The target was a DUF3617 family protein from Sphingomonas.

Target sequence: MTGRVRYAFLGVALTAAAPATLLSQIAPGLWEFSGPRNAPVRRVCLREPEVLARVEHQRRNCTQSIVRNDSITAIVDYTCPGAGFGNSKITMLTPRSMRIETQGISGEAPFAYVVQARRIGPCPAH

Starting nanobody, numbered sequentially rather than by an antibody scheme: QVQLQESGGGLVQPGGSLRLSCAASGLTSDVVTWSWYRQAPGKERELVATTLSRSDLTQYADSVKGRFTISRDNAKNTVSLQMNSLKPEDTAVYYCNLVAAIGGDQYEYWGQGTQVTVSS

The two are predicted to dock like this:
Amino acid sequence: MTGRVRYAFLGVALTAAAPATLLSQIAPGLWEFSGPRNAPVRRVCLREPEVLARVEHQRRNCTQSIVRNDSITAIVDYTCPGAGFGNSKITMLTPRSMRIETQGISGEAPFAYVVQARRIGPCPAH
Amino acid sequence: QVQLQESGGGLVQPGGSLRLSCAASGLTSDVVTWSWYRQAPGKERELVATTLSRSDLTQYADSVKGRFTISRDNAKNTVSLQMNSLKPEDTAVYYCNLVAAIGGDQYEYWGQGTQVTVSS
């Protein structure tokens, strides 16, 4: 009597993944900011997605609150003690390009403008 | 064309409350900030409170923190200032201020002011 070992076919269960959020899709790297009109193009090494929201306050210690973060839109509030605060609406155009509408207070002065941000490569080593 | 009209000022005893309101008319652009300023006799105009059109983030003068609350209604193009625990030092003319963006430029608008007097 020959015993047969039967392998059950393990069906691949397709689990529906939740759509990725905008902020989770932002790749670290060197990002280039264009705008507002007549402003020089700026390049920022991005290590954390929330830094995209702080276009006006990029070199400050700030706290952030995520108001909305779906697959194509993020809305971020941020506060920088002594330097102001802002609200940024980030719209994903592609995984490497965003439109950022930002408004707030920088020091004592209000600001409002739109910038385009795109990832142009890895951060420089030093 | 853009006009700001304040209301709600008046005479109140120390410890009392007032609510200021400001309505914008003629506005054809996006609001950036709503602010309240005040000017006491013989003093410079000072910022009291600011908020954004797209966020409830606020900035308050230290002298009013915990006592004053700014709020806005975007559908009605209004801003309000709830003033509680009023002190004689709060006596001033209060001005509504609006910054709006038009075509990438910013424009500032002021109301005429409303008197607040806190005295026994």
């Amino acid at each position: 009597m020959t015993g047969r070992v039967r392998y059950a076919f393990l069906g691949v269960a397709l689990t529906a993944a939740a759509p990725a959020t905008l902020l989770s899709q932002i790749a670290p790297g060197l990002w280039e900011f264009s705008g507002p009109r007549n402003a020089p193009v700026r390049r920022v090494c991005l290590r954390e997605p929330e830094v995209l929201a702080r276009v006006e306050h990029q070199r400050r210690n700030c706290t952030q609150s995520i108001v909305r973060n779906d697959s194509i839109t993020a809305i971020v509030d941020y506060t920088c003690p002594g330097a102001g605060f802002g609200n940024s609406k980030i719209t994903m155009l592609t995984p490497r390009s965003m439109r950022i509408e930002t408004q707030g207070i920088s020091g004592e002065a209000p600001f409002a403008y739109v910038v385009q941000a795109r990832r142009i490569g890895p951060c420089p080593a030093h | 064309q853009v006009q700001l009209q304040e209301s709600g000022g008046g005479l109140v005893q120390p410890g009392g409350s007032l609510r200021l309101s400001c309505a914008a008319s003629g506005l054809t652009s996006d609001v950036v900030t709503w602010s309240w300023y005040r000017q006491a006799p013989g003093k410079e105009r000072e910022l009291v409170a600011t908020t954004l059109s797209r966020s409830d983030l606020t900035q308050y003068a230290d002298s009013v923190k915990g006592r004053f609350t700014i709020s806005r209604d975007n559908a009605k193009n209004t801003v309000s200032l709830q003033m509680n625990s009023l002190k004689p030092e709060d006596t001033a003319v209060y001005y509504c201020n609006l910054v709006a963006a038009i075509g990438g430029d910013q424009y500032e608008y002021w109301g005429q002011g409303t008197q607040v007097t806190v005295s026994s």

All structures and binding outcomes below are predictions from modeled complexes, not measurements.

## Candidate 1: Q106L

The first mutation was Q106L, in CDR3, where the glutamine packed against target F111. It was predicted to help binding, and this candidate became the incumbent. Leucine contacted both P110 and F111 of the target, a nonpolar patch that probably suited it better than an amide. Binder R54 stopped packing against target E101.

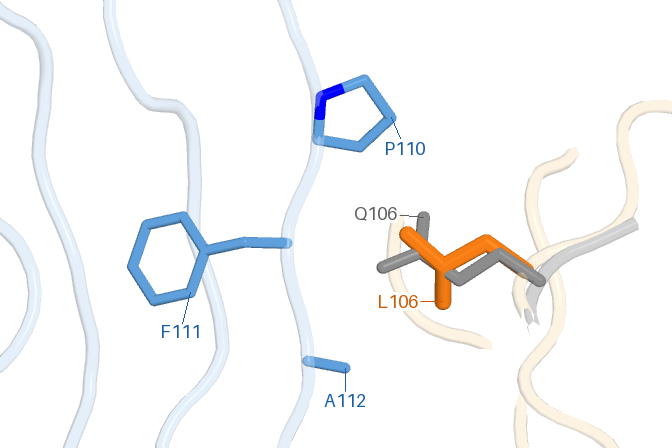
Q106L beside target P110, F111 and A112, with the old side chain gray, the new one orange and target residues blue. Only one of the repeated predictions is pictured each time, with dashes for its possible hydrogen bonds; the text counts only contacts that most of the models share.

## Candidate 2: V31I

The binder was altered by V31I, at a CDR1 position that only grazed target Q103. Its predicted grip was about the same, and the incumbent stayed. Isoleucine remained equally peripheral, apparently finding no use for its extra carbon.

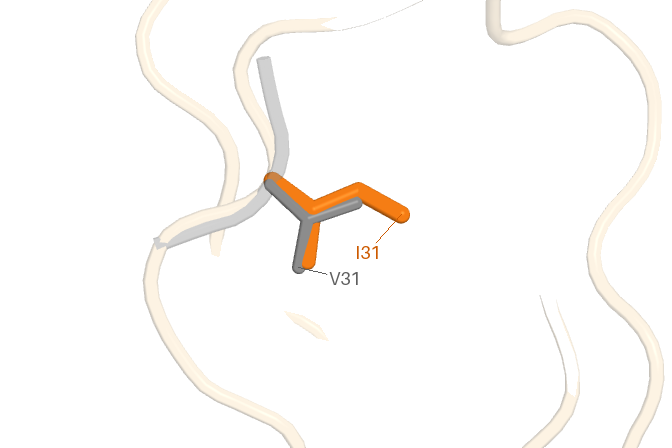
V31I, with no target residue close enough to draw.

## Candidate 3: R54Y+L106I

R54, in CDR2, formed a salt bridge with target E101 and met Q103 through packing and a backbone hydrogen bond, while L106 lay against target P110 and F111. The binder bearing R54Y+L106I was predicted to bind far worse than the incumbent. Tyrosine merely brushed Q103, isoleucine moved to target A112, and binder L52 and S53 also lost contacts. Removing arginine's charge and reach was a plausible cause, although neither mutation was tested alone.

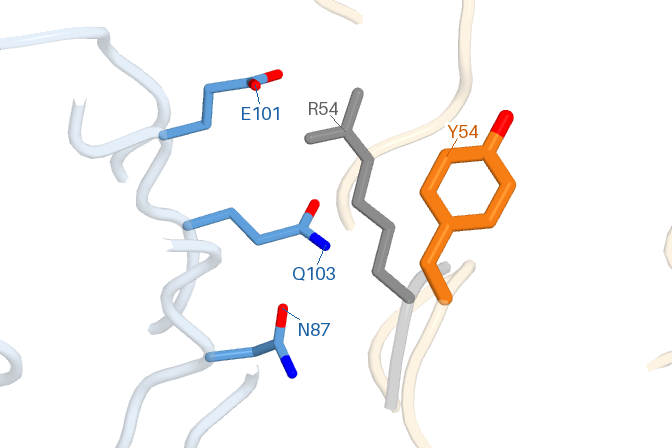
R54Y with target N87, E101 and Q103.

## Candidate 4: L57H

L57H replaced a CDR2 leucine that rested on target D77, F85 and G86. It was predicted to hurt binding severely. Histidine still touched D77 and F85 and added a hydrogen bond to target T79, but no longer reached G86. That bond apparently could not make up for losing leucine's shape and nonpolar surface.

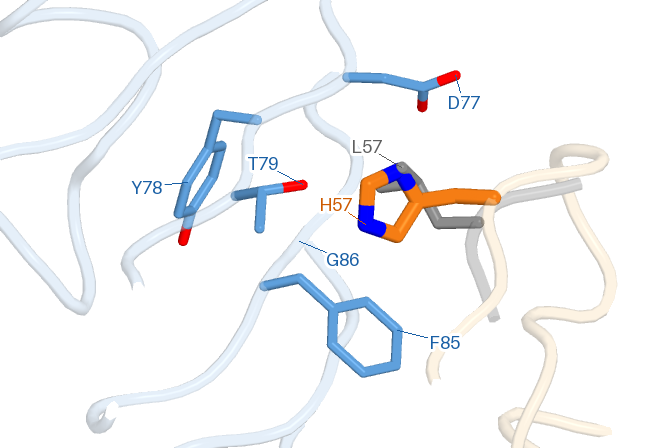
L57H with target D77, Y78, T79, F85 and G86.

## Candidate 5: S53M+V99Q

S53M+V99Q altered a CDR2 serine, hydrogen bonded to target Q103 through backbone and side chain, and a CDR3 valine packed on target P110. The modeled grip loosened greatly. Methionine kept only marginal contact with Q103, while glutamine stayed against P110. Either the lost hydrogen bonds or a polar amide beside the proline could have been responsible.

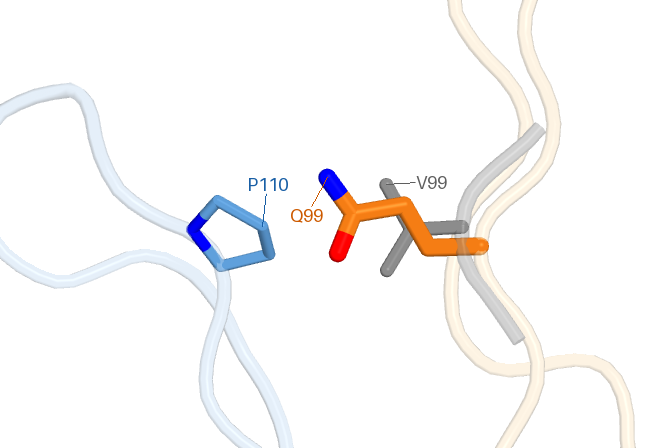
V99Q with target P110.

## Candidate 6: D56G

D56, in CDR2, had no stable contact with the target. The binder bearing D56G was predicted to bind worse than the incumbent. Glycine made no contact either, but binder S53 and S55 lost hydrogen bonds to target Q103 and D77, respectively. Its flexibility may have unsettled the loop that positioned them.

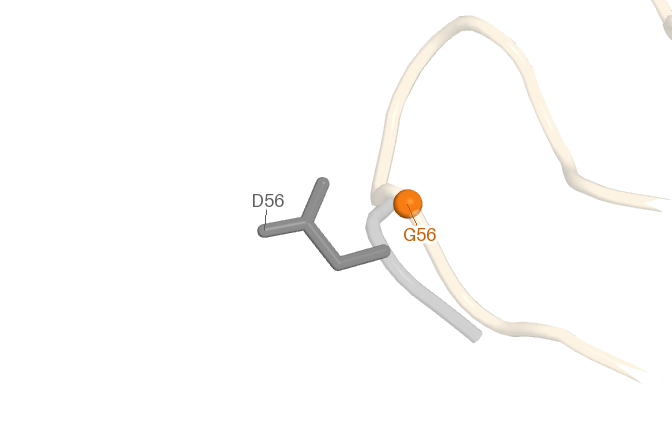
D56G, with no target residue near enough to show.

## Candidate 7: V32L+L57F

V32L+L57F enlarged a CDR1 residue touching target A112 and the CDR2 residue touching target D77, F85 and G86. The pair was predicted to hurt binding badly. The complex could not be modeled with confidence, so neither new contacts nor individual effects could be assigned.

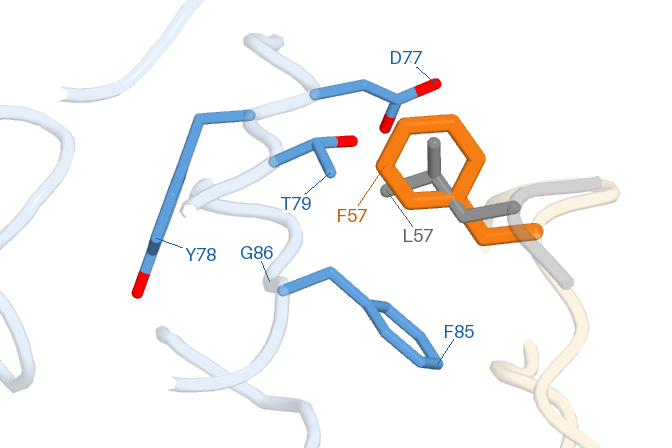
L57F with target D77, Y78, T79, F85 and G86.

## Candidate 8: L57D

The binder was altered by L57D, again replacing the leucine over target D77, F85 and G86. Its predicted grip was much looser. Aspartate still packed on D77 and F85, but brought a negative charge close to that of D77, and the repulsion probably compounded the loss of nonpolar packing. Binder R54 traded its salt bridge for hydrogen bonds to the target backbone at N87 and E101.

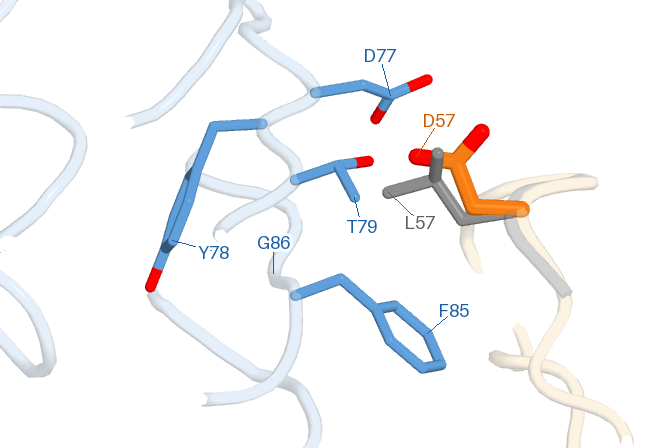
L57D with target D77, Y78, T79, F85 and G86.

## Candidate 9: V32Y+S53Q

V32 packed against target A112, and S53 hydrogen bonded to target Q103. The binder bearing V32Y+S53Q was predicted to bind better than the incumbent and replaced it. Tyrosine only grazed Q103 and A112, and glutamine kept just the backbone hydrogen bond to Q103.

The gain may have come from a resettling of CDR1, since binder T33 acquired a hydrogen bond to the backbone of target G104 and binder V31 packed on target E101. Against this, binder D30 approached the like-charged E101, R54 lost its salt bridge, and L106 left target P110. Neither mutation could be credited alone.

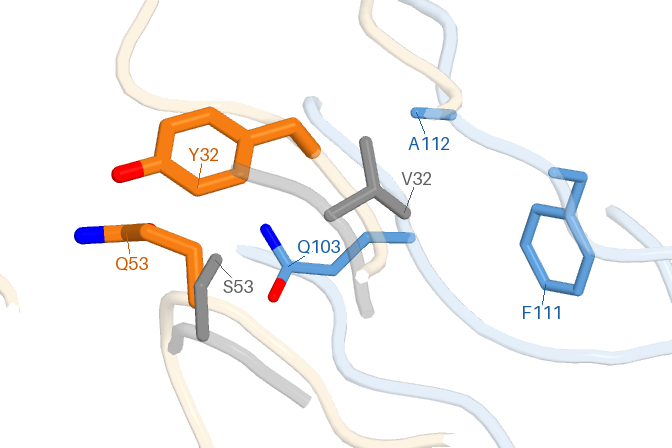
V32Y+S53Q with target Q103, F111 and A112.

## Candidate 10: L52S+V99T

L52S+V99T replaced a CDR2 leucine packed on target F85, G86, Q103 and G104 and a valine packed on target P110, F111 and A112. It was predicted to hurt binding severely. Serine made no lasting contact, threonine retained only P110, and the binder shifted on the target, losing the recent CDR1 contacts. Both mutations removed nonpolar surface, the likely cause, but their shares were unresolved.

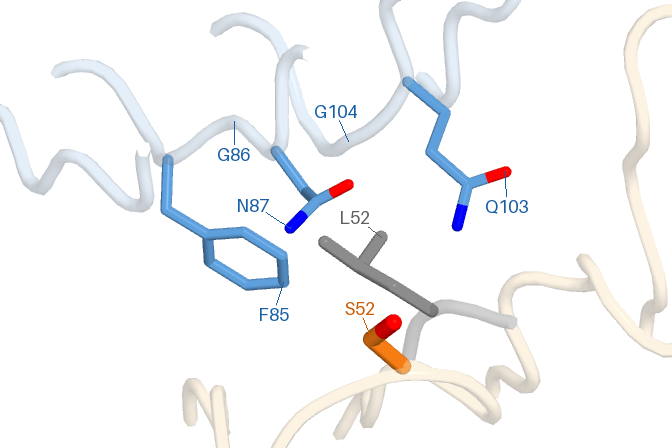
L52S with target F85, G86, N87, Q103 and G104.

## Candidate 11: L57F

The binder was altered by L57F alone, where leucine now touched target D77 and F85. Its modeled grip weakened greatly. Phenylalanine touched the same residues, but binder T33 lost its bond to target G104, and binder Q59 lost contact with target I105 and G107. The larger ring may have displaced the binder, suggesting that shape mattered here as well as hydrophobicity.

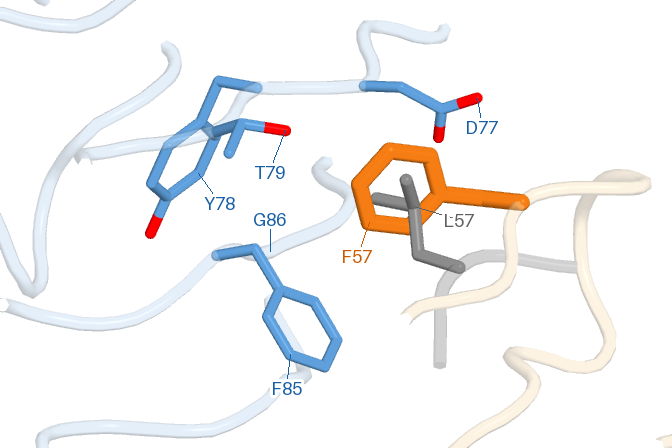
L57F with target D77, Y78, T79, F85 and G86.

## Candidate 12: Y32V+T33V

Y32 lightly touched target Q103 and A112, while T33 packed on target P110 and hydrogen bonded to the target backbone at G104 and F111. The binder bearing Y32V+T33V was predicted to bind far worse than the incumbent. V32 packed on Q103 and A112, and V33 on target I105, without the hydrogen bonds. Valine resembles threonine but lacks its hydroxyl, which could explain the decline, although the reversion at 32 may have contributed.

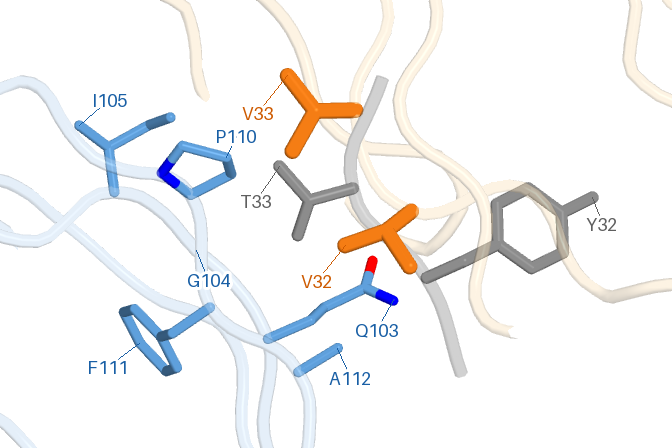
Y32V+T33V with target Q103, G104, I105, P110, F111 and A112.

## Candidate 13: S35G+D105L

S35G+D105L changed a CDR1 serine that skimmed target P110 and a CDR3 aspartate that held target R37 through packing, a salt bridge and a hydrogen bond to its backbone. It was predicted to hurt binding greatly. Glycine had no steady contact, and leucine only packed on R37. Binder G104 gained a backbone hydrogen bond to R37, but the lost charge pair probably mattered more; an effect of S35G could not be excluded.

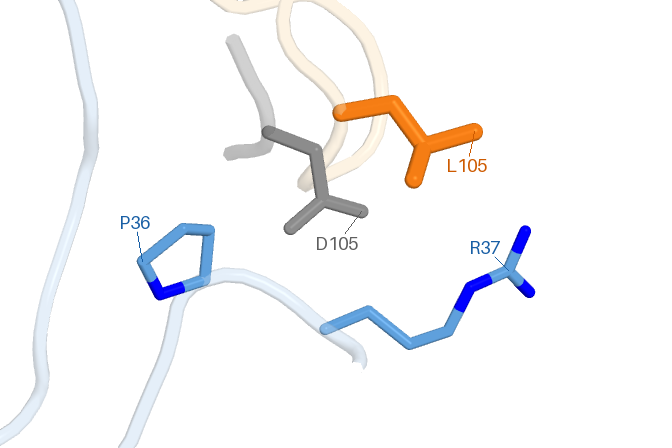
D105L with target P36 and R37.

## Candidate 14: T50S

The binder was altered by T50S, at a CDR2 position against target I105. Its predicted grip was essentially unchanged, and the incumbent stayed. Serine still reached I105, although binder Q59 no longer did, so threonine's methyl group appeared dispensable.

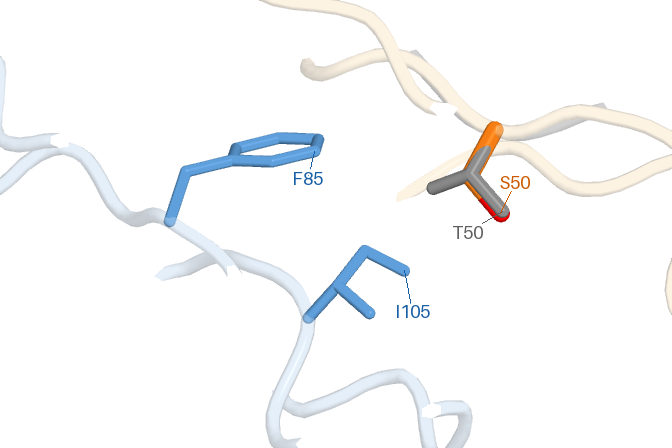
T50S with target F85 and I105.

## Candidate 15: S55V

S55, in CDR2, hydrogen bonded to target D77 and packed on target N87. The binder bearing S55V was predicted to bind far worse than the incumbent. Valine kept the packing but had no hydroxyl for the carboxylate, the likely reason. Contacts gained elsewhere, including a restored salt bridge between binder R54 and target E101, did not compensate.

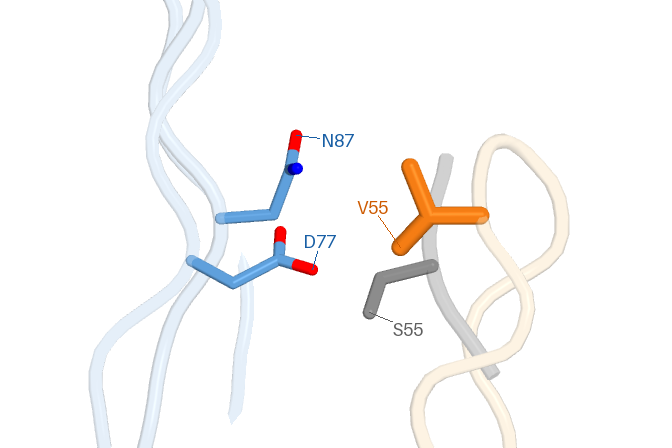
S55V with target D77 and N87.

## Candidate 16: Q53N

Q53N shortened a residue whose backbone hydrogen bonded to target Q103. It was predicted to make little difference to binding and was not kept. Asparagine also bonded to Q103, and the backbone of binder Y32 joined in, while binder R54 left target N87 and neared the like-charged K89. These changes may have roughly canceled.

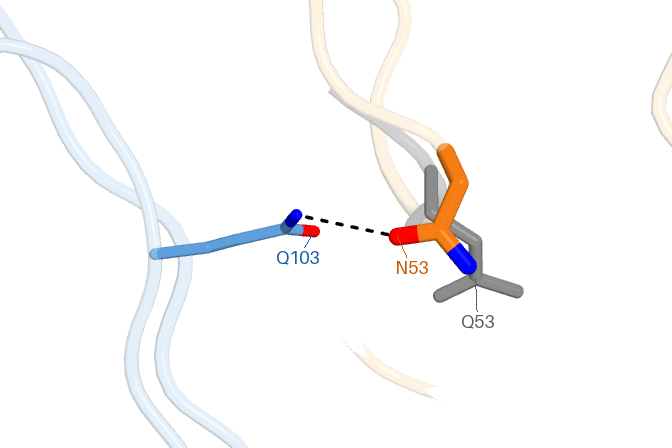
Q53N with target Q103.

## Candidate 17: T58R

The binder was altered by T58R, at a CDR2 position in faint contact with target F85. Its modeled grip remained about the same, so the incumbent was retained. Arginine touched F85 just as lightly, suggesting that this side chain lay largely outside the interface.

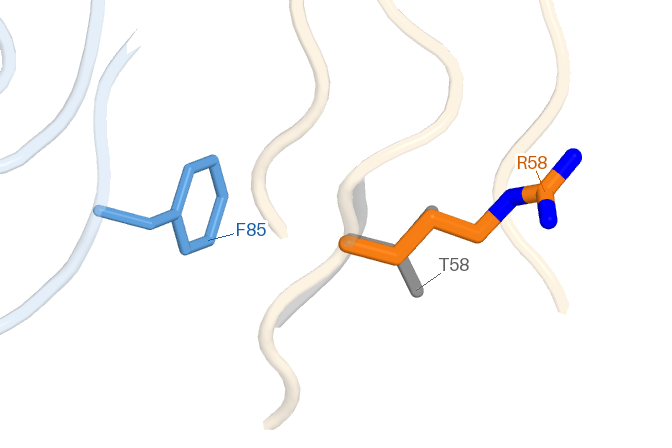
T58R with target F85.

## Candidate 18: D105M

D105 was salt bridged and hydrogen bonded to target R37. The binder bearing D105M was predicted to bind worse than the incumbent. Methionine kept only the packing on R37, and binder G104 lost its backbone bond to target V114. As a single mutation, it supported the inference that R37 favored a carboxylate over a nonpolar partner.

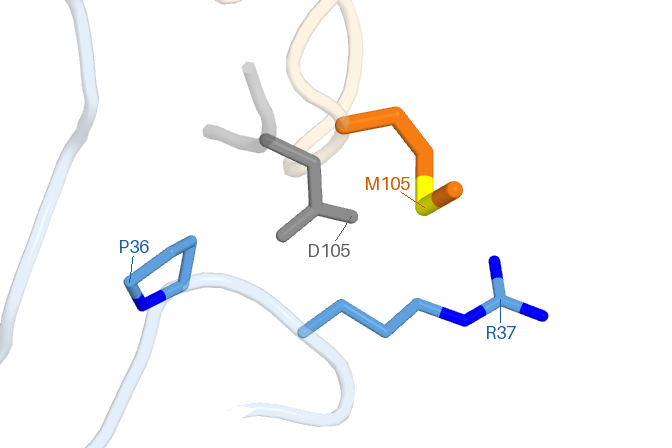
D105M with target P36 and R37.

## Final design and target preferences

The best design was candidate 9, carrying V32Y+S53Q+Q106L. It was predicted to bind far better than the starting nanobody, and its interface was modeled with confidence.

Final sequence: QVQLQESGGGLVQPGGSLRLSCAASGLTSDVYTWSWYRQAPGKERELVATTLQRSDLTQYADSVKGRFTISRDNAKNTVSLQMNSLKPEDTAVYYCNLVAAIGGDLYEYWGQGTQVTVSS

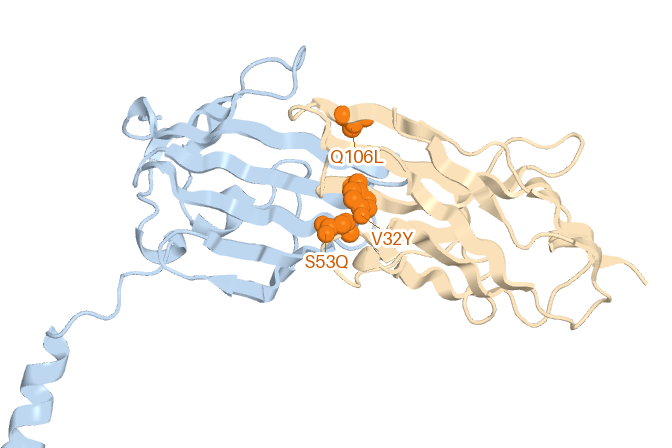
The final complex, with the target pale blue, the binder pale orange and side chains differing from the start as orange spheres.

The predictions favored nonpolar side chains on the exposed faces of the target's strands: binder L52 and L57 around target F85, and binder V99 and L106 on the P110–A112 stretch. Position 57 was demanding, with histidine, aspartate and phenylalanine all far worse than leucine. Support for L52 and V99 came only from paired mutations.

Around this packing, the models favored specific polar partners: a hydroxyl at binder 55 for target D77 and a carboxylate at binder 105 for target R37. Paired mutations also pointed to T33 for the target backbone at G104 and F111, and to R54 for the region of target N87, E101 and Q103. Y32 and Q53 were favored together, with asparagine tolerated at 53, while positions 31, 50 and 58 accepted the substitutions tried without benefit.

The predictions argued against placing negative charge beside target D77, exchanging the polar anchors for hydrophobic residues, and introducing glycine at binder 56, which appeared to support CDR2 without contacting the target.